User: The target is 50S ribosomal protein L23 from Pseudomonadota.

Target sequence: MGGEHGQVSFVVAMTATKPEIKAAVEMLFNVKVTAVNTSVLKGKTKMFRGRKGRRNDIKKAIVTLADGQAIDMMGA

Starting nanobody sequence: EVQLVESGGGLVQPGGSLRLSCAASDYVSSRVLIGWYRQAPGKGREFVAAIFIGDMLLYADSVKGRFTISRDNSKNTVYLQMNSLRAEDTAVYYCAARLSPDTSKLYWGQGTQVTVSS

Modelled complex:
């Protein structure tokens, strides 16, 4: 969990889009999201039964909140 | 009101695995959040993972690549598969649910202890 000043980092589903992430965070935590930045961290490639894919890939989202807001994860 | 019941906690060696379960008394799994928080001794609760709206998943950075959240809608149950456990994962793990998108209220389970120690 990242810093306390407007940014929070999440690992999200590989299929999640920025609009979906924004909507989910706003709904889940009742905050205003001003930006979403995503990146994919590549895992080792595994070949199983001829399938291609990165089974261990992780998609990370850095969510920027409106000034003065924080995600209330501490029992809210 | 919804009731949440956690299970699957216990003592495990570092590098080990546990699977936590959260059974909900009411239908909650496809509309809103069900997620996991944890609280280590002397610390506040920390977000771990959540699942909502289809298979959209959120993980805290501290558990990326090690924990996997999933659900079984037919059993109204959410799972947290914890692999590669470390001593710093020792905590009481709480299941939490948000039942409506227009409220910030979270419903909490009683917690299940996870202890990672040799």
């Amino acid at each position: 969990m990242g810093g306390e000043h407007g940014q929070v980092s999440f690992v999200v589903a590989m299929t999640a889009t920025k609009p979906e992430i924004k909507a989910a965070v706003e709904m889940l935590f009742n905050v205003k999201v001003t930006a979403v930045n995503t990146s994919v961290l590549k895992g080792k490639t595994k070949m199983f039964r001829g399938r291609k894919g990165r089974r261990n890939d992780i998609k990370k989202a850095i969510v920027t909140l409106a000034d003065g807001q924080a995600i209330d994860m501490m029992g809210a | 009101e919804v009731q949440l019941v956690e299970s699957g906690g216990g003592l495990v060696q570092p590098g080990g695995s546990l699977r936590l379960s959260c059974a909900a008394s009411d239908y909650v799994s496809s509309r809103v959040l069900i997620g996991w928080y944890r609280q280590a001794p002397g610390k506040g609760r920390e977000f771990v993972a959540a699942i909502f709206i289809g298979d959209m998943l959120l993980y805290a950075d501290s558990v990326k690549g090690r924990f996997t959240i999933s659900r079984d809608n037919s059993k109204n149950t959410v799972y947290l598969q914890m692999n590669s456990l470390r001593a710093e994962d020792t905590a009481v793990y709480y299941c939490a649910a948000r039942l409506s998108p227009d409220t910030s209220k979270l419903y909490w389970g009683q917690g299940t202890q996870v202890t990672v120690s040799s």

Reply: Nothing here comes from an assay; all structures and effects on binding are a model's predictions.

User: What does Leu33Tyr/Phe52Tyr/Leu106Ser do to the nanobody?

Reply: Predicted binding stays about the same. Each of the three CDR loops gains a hydroxyl group, but neither the start nor the mutant has a reliable placement on the target, so their contacts cannot be compared. The start remains the working design.

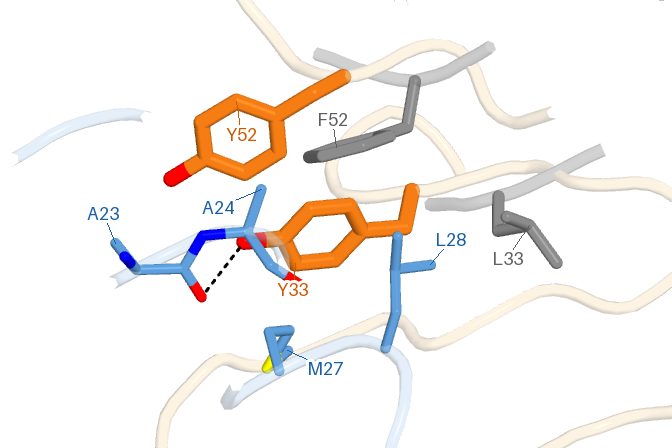
Leu33Tyr/Phe52Tyr is shown with old side chains in gray, new ones in orange, and target Ala23, Ala24, Met27 and Leu28 in blue. In every panel, a dashed line is a polar contact in that particular model; the text goes by what most predictions agree on, which may be fewer bonds.

User: What about Ile53Phe/Arg98Leu/Ser104Asp?

Reply: This mutant is a poorer predicted binder. CDR2 gains an aromatic ring, while CDR3 loses a positive charge and acquires a negative one. There are no dependable contacts to show which change matters.

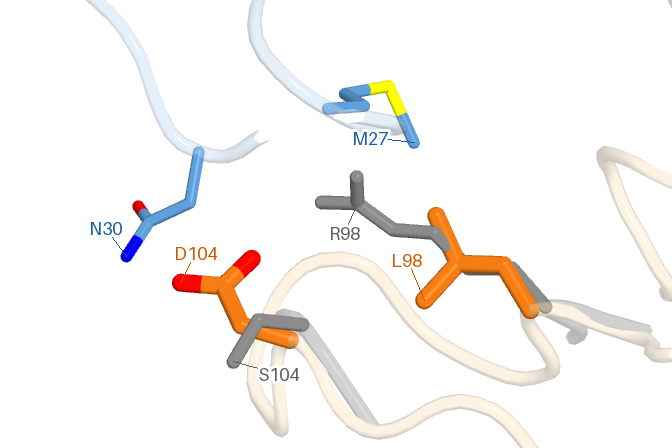
Arg98Leu/Ser104Asp appears with target Met27 and Asn30, the old binder laid onto the new pose.

User: And Phe52Leu/Leu58Ile/Leu106Tyr?

Reply: It is neither a better nor a poorer predicted binder. CDR2 stays hydrophobic with altered side-chain shapes, CDR3 gains a ring, and the binding mode remains uncertain.

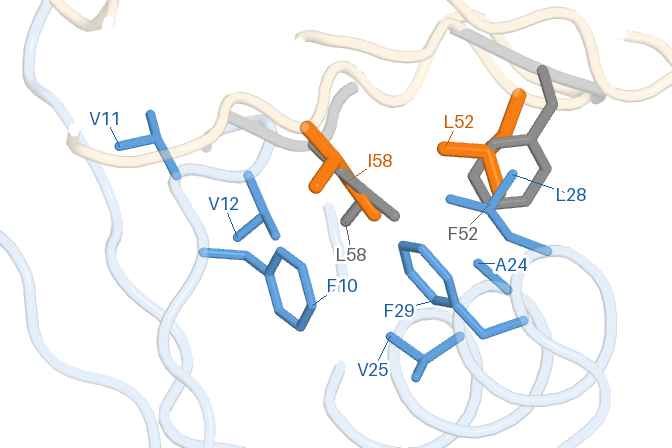
Phe52Leu/Leu58Ile is drawn with target residues including Phe10, Ala24, Val25, Leu28 and Phe29.

User: How does Leu33Arg/Leu58Phe/Pro101Val fare?

Reply: It makes a poorer predicted binder. It adds charge to CDR1 and bulk to CDR2, and removes a backbone-restricting proline from CDR3. The modelled complex is too uncertain to supply a reason.

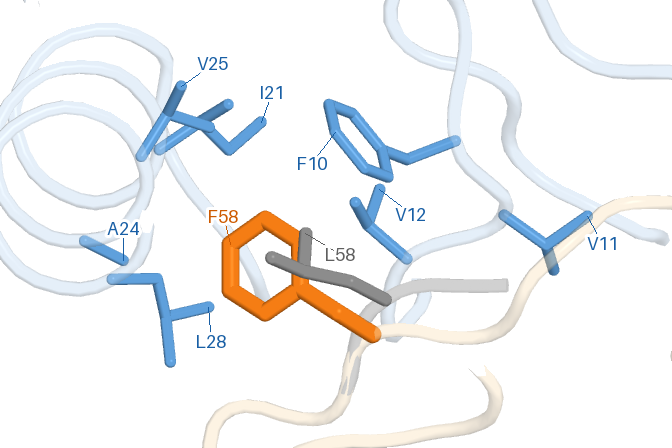
Leu58Phe is shown with target residues including Phe10, Val12, Ile21, Val25 and Leu28.

User: What happens with Asp55Ala/Arg98Met?

Reply: The result is again a poorer predicted binder. Nonpolar side chains replace a negative charge in CDR2 and a positive one in CDR3. Methionine keeps much of arginine's reach but cannot donate side-chain hydrogen bonds, though no trustworthy contacts link that to the decline.

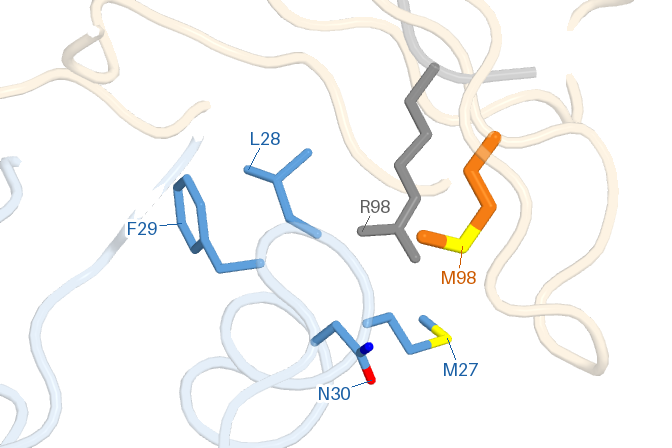
Arg98Met appears with target Met27, Leu28, Phe29 and Asn30.

User: What does Leu33His/Met56Ile/Leu106Tyr give?

Reply: It gives a predicted binder comparable to the start. CDR1 becomes more polar, a flexible CDR2 side chain becomes branched, and CDR3 gains an aromatic group, yet the nanobody finds no settled position.

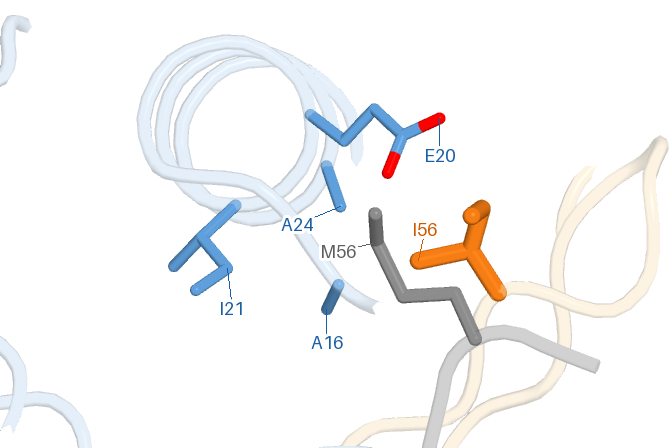
Met56Ile is drawn with target Ala16, Glu20, Ile21 and Ala24.

User: And Tyr59Phe/Arg98Glu/Leu106Thr?

Reply: That is a poorer predicted binder. CDR2 loses a hydroxyl, while CDR3 has a charge reversed and a leucine made smaller and more polar. Contacts remain unresolved, but all three mutants lacking binder Arg98 so far fall behind, which suggests it contributes.

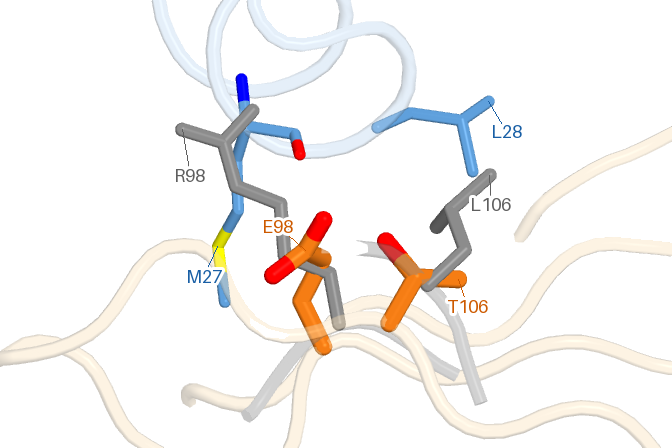
Arg98Glu/Leu106Thr appears with target Met27 and Leu28, the old binder superimposed on the new pose.

User: How about Tyr59Phe/Pro101Gly/Leu106Phe?

Reply: Predicted binding is essentially unchanged. The same CDR2 hydroxyl goes, and CDR3 gains flexibility and a ring, without producing a convincing placement. The working design is still the start.

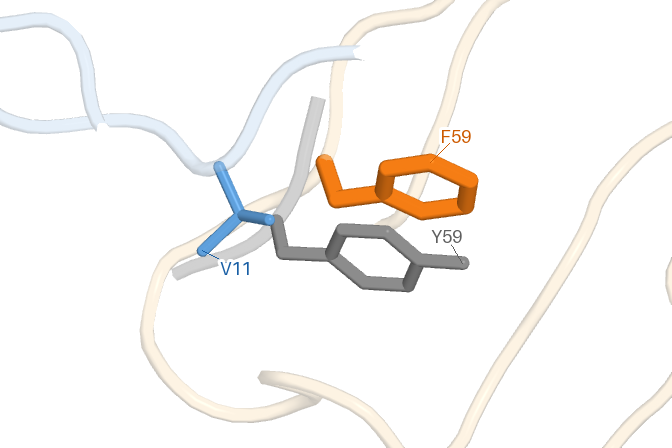
Tyr59Phe is shown with target Val11.

User: What does Leu33Ala/Met56Phe/Pro101Ala do?

Reply: It yields a better predicted binder and becomes the working design. Unlike the start, it has a credible placement. Binder Phe56 in CDR2 rests against target Ala16 and the helix residues Glu20, Ile21 and Ala24. Small alanines plausibly leave room there for a broad, rigid ring to bury nonpolar surface.

Binder Ala33 in CDR1 only grazes target Leu28, and binder Ala101 in CDR3 makes no lasting contact. The ring is the most visible explanation, but the alanines might relieve crowding or reshape their loops, so no mutation earns sole credit.

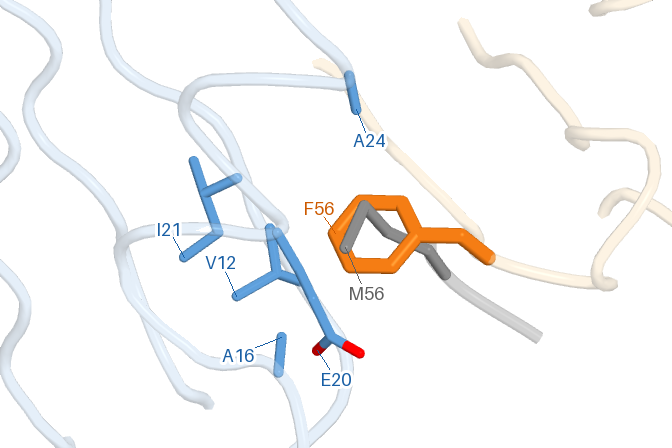
Met56Phe is drawn with target Val12, Ala16, Glu20, Ile21 and Ala24.

User: On that design, what about Phe56Ile/Tyr59His/Arg98Ile?

Reply: This is a far poorer predicted binder, and its placement becomes unreliable. In the working design, binder Phe56 covers the patch around target Ile21, binder Tyr59 forms a backbone-to-backbone hydrogen bond with target Val11 on a strand, and binder Arg98 hydrogen-bonds to the backbone of target Met27 and Leu28. Isoleucine supplies neither a ring nor a side-chain donor, which may explain the drop. Histidine could in principle keep the backbone bond, so its role is less clear.

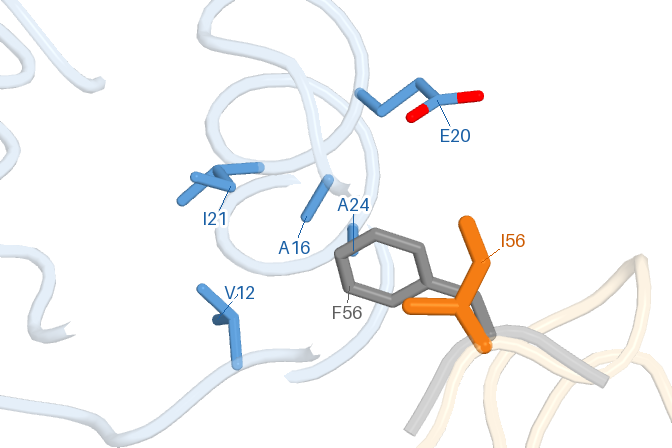
Phe56Ile appears with target Val12, Ala16, Glu20, Ile21 and Ala24, the mutant laid onto the earlier design's pose.

User: And Phe56Leu/Leu57Trp/Leu58Tyr?

Reply: A poorer predicted binder results, with no clear binding mode. Before this CDR2 change, binder Leu57 brushes target Val11, Val12 and Ala13, and binder Leu58 lies against target Phe10. Enlarging both while removing the neighboring ring may spoil the loop's fit.

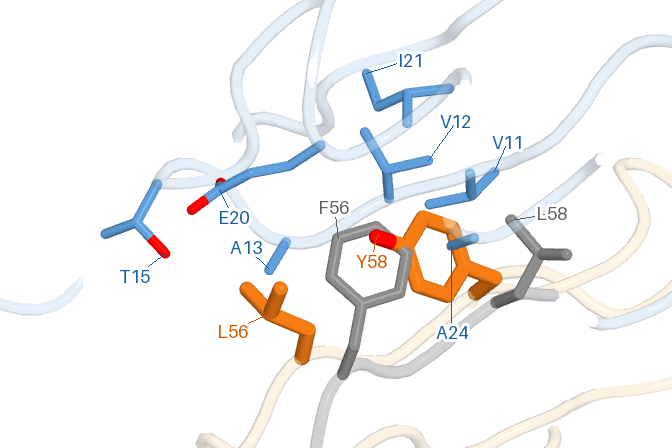
Phe56Leu/Leu58Tyr is shown with target residues including Val11, Val12, Glu20, Ile21 and Ala24.

User: How does Phe56Leu/Thr103Ile compare with the working design?

Reply: It too is a poorer predicted binder. Binder Leu56 reaches the same target residues as the phenylalanine: Ala16, Glu20, Ile21 and Ala24. In CDR3, Ile103 skims target Met27, where threonine has no stable contact. Leucine may fill the patch less completely than a ring, but that change is not isolated, and binder Lys64 also comes near the like-charged target Lys60.

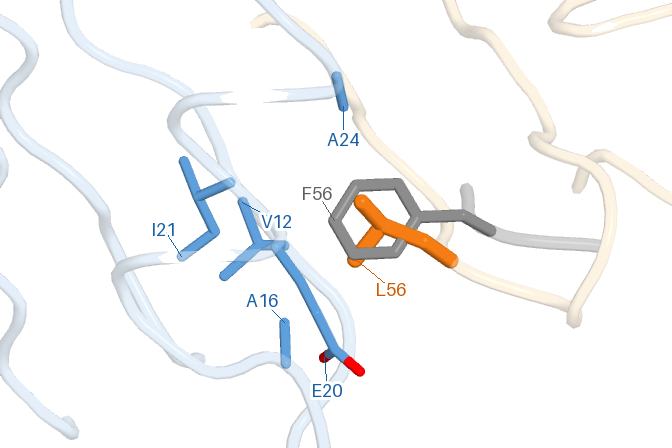
Phe56Leu is drawn with target Val12, Ala16, Glu20, Ile21 and Ala24.

User: What happens with Arg31Met/Arg98Lys?

Reply: The mutant is a better predicted binder, so both mutations join the working design. Binder Lys98 keeps arginine's hydrogen bonds to the backbone of target Met27 and Leu28, adds one to target Asn30, and lies along target Met27. A slender chain tipped with a positive donor probably suits the exposed carbonyls at this helix end.

Binder position 31 in CDR1 has no persistent contact before or after, though an indirect effect is possible. Binder Lys64 approaches target Lys60 here too, so that pairing does not preclude a gain.

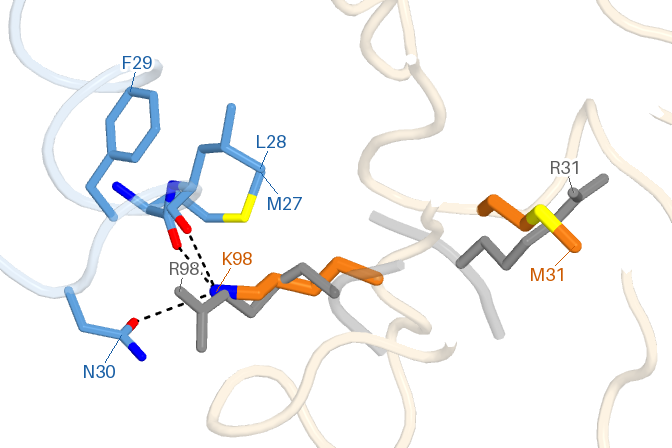
Arg31Met/Arg98Lys appears with target Met27, Leu28, Phe29 and Asn30.

User: What about Phe52Tyr/Leu58Val/Lys98Trp?

Reply: It comes out a far poorer predicted binder, without a dependable placement. In the working design, binder Phe52 meets target Ala24, Met27 and Leu28, while binder Leu58 meets target Phe10 and Val25. Tyrosine could push a hydroxyl into a nonpolar patch, valine has less reach, and tryptophan lacks lysine's flexible, charged tip. Any of these may contribute.

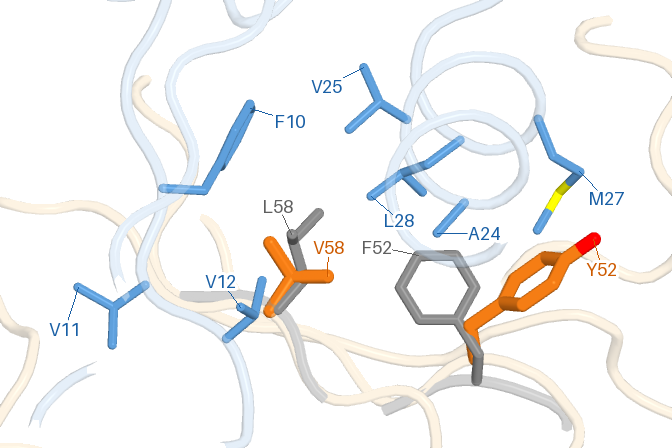
Phe52Tyr/Leu58Val is shown with target residues including Phe10, Ala24, Val25, Met27 and Leu28, the mutant laid onto the earlier design's pose.

User: And Val32Ala/Asp55Gly/Ser104Pro?

Reply: This makes a better predicted binder, and all three mutations are carried forward. Their own contacts hardly change: binder position 32 in CDR1 still rests on target Met27, position 55 in CDR2 still has no regular partner, and position 104 in CDR3 still just reaches target Asn30. Elsewhere, binder Ala101 settles against target Met27, and binder Lys64 loses its contact with target Val11. Glycine's freedom and proline's stiffness may favor useful loop shapes, but the contacts do not establish a cause.

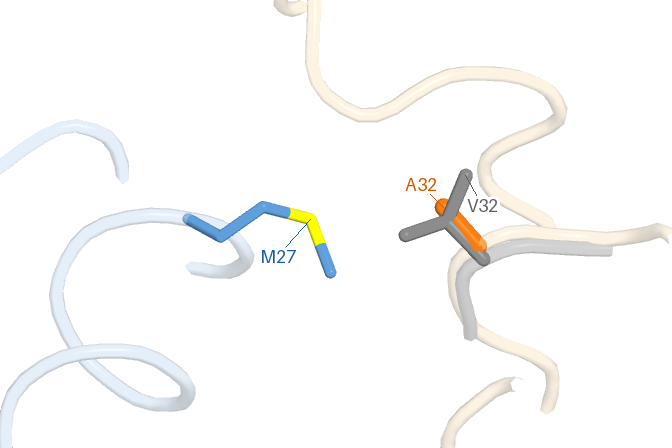
Val32Ala is drawn with target Met27.

User: What does Ala32Met/Phe52Ser/Ala101Thr do?

Reply: It produces a far poorer predicted binder and is not kept. Binder Met32 retains alanine's contact with target Met27. However, where binder Phe52 covers target Ala24, Met27 and Leu28, serine only grazes the methionine, and binder Thr101 also loosens its contact with that residue. Binder Lys98 loses its hydrogen bond to the target Met27 backbone.

Binder Ala50 and Phe56 gain contacts with target Leu28 and Val12, respectively, and binder Lys64 moves away from target Lys60, but these do not compensate. Loss of the ring's hydrophobic cover is a likely contributor.

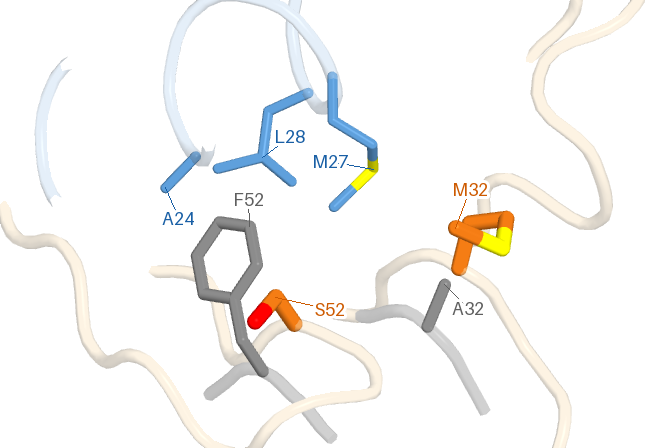
Ala32Met/Phe52Ser appears with target Ala24, Met27 and Leu28.

User: Which design is best overall?

Reply: It is the working design carrying Arg31Met/Val32Ala/Leu33Ala/Asp55Gly/Met56Phe/Arg98Lys/Pro101Ala/Ser104Pro. It is a far better predicted binder than the start, with moderate confidence in its modelled interface.

Final sequence: EVQLVESGGGLVQPGGSLRLSCAASDYVSSMAAIGWYRQAPGKGREFVAAIFIGGFLLYADSVKGRFTISRDNSKNTVYLQMNSLRAEDTAVYYCAAKLSADTPKLYWGQGTQVTVSS

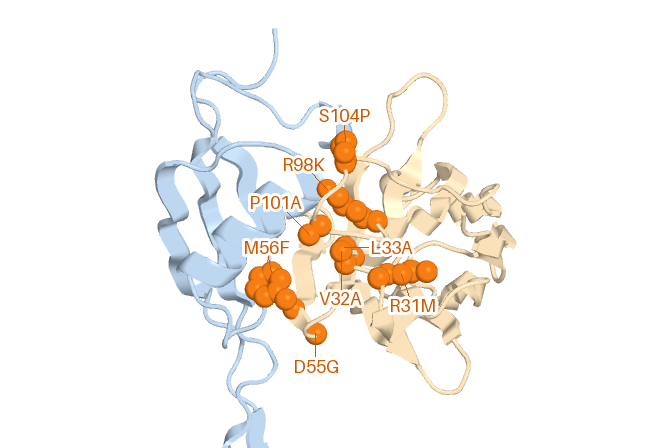
The whole final complex shows the target in pale blue and the binder in pale orange, with side chains that differ from the start as orange spheres.

User: What does this target want from a binder?

Reply: The predictions favor a hydrophobic CDR2 spanning the target's helix and adjacent strand. That means aromatic rings at binder position 56, against target Ala16, Glu20, Ile21 and Ala24, and at binder position 52, against target Ala24, Met27 and Leu28. Binder Leu58 reaches target Phe10, Val25 and Phe29, while binder Tyr59 pairs its backbone with target Val11.

At the helix end, they favor a flexible, positive donor at binder position 98, where lysine bonds to target Asn30 and the Met27 backbone. Small alanines at binder positions 32 and 101 also nestle against that methionine.

The framework contributes too, although no mutant probes it. Binder Phe47 meets target Phe10, Leu28 and Phe29, binder Tyr37 meets target Met73, and binder Asp61 forms a salt bridge with target Lys60, despite binder Lys64 nearby.

The predictions argue against aliphatic replacements for binder Phe56, more polar ones for Phe52, and nonpolar or acidic residues at position 98. Because every mutant combines changes, each of these preferences remains an inference.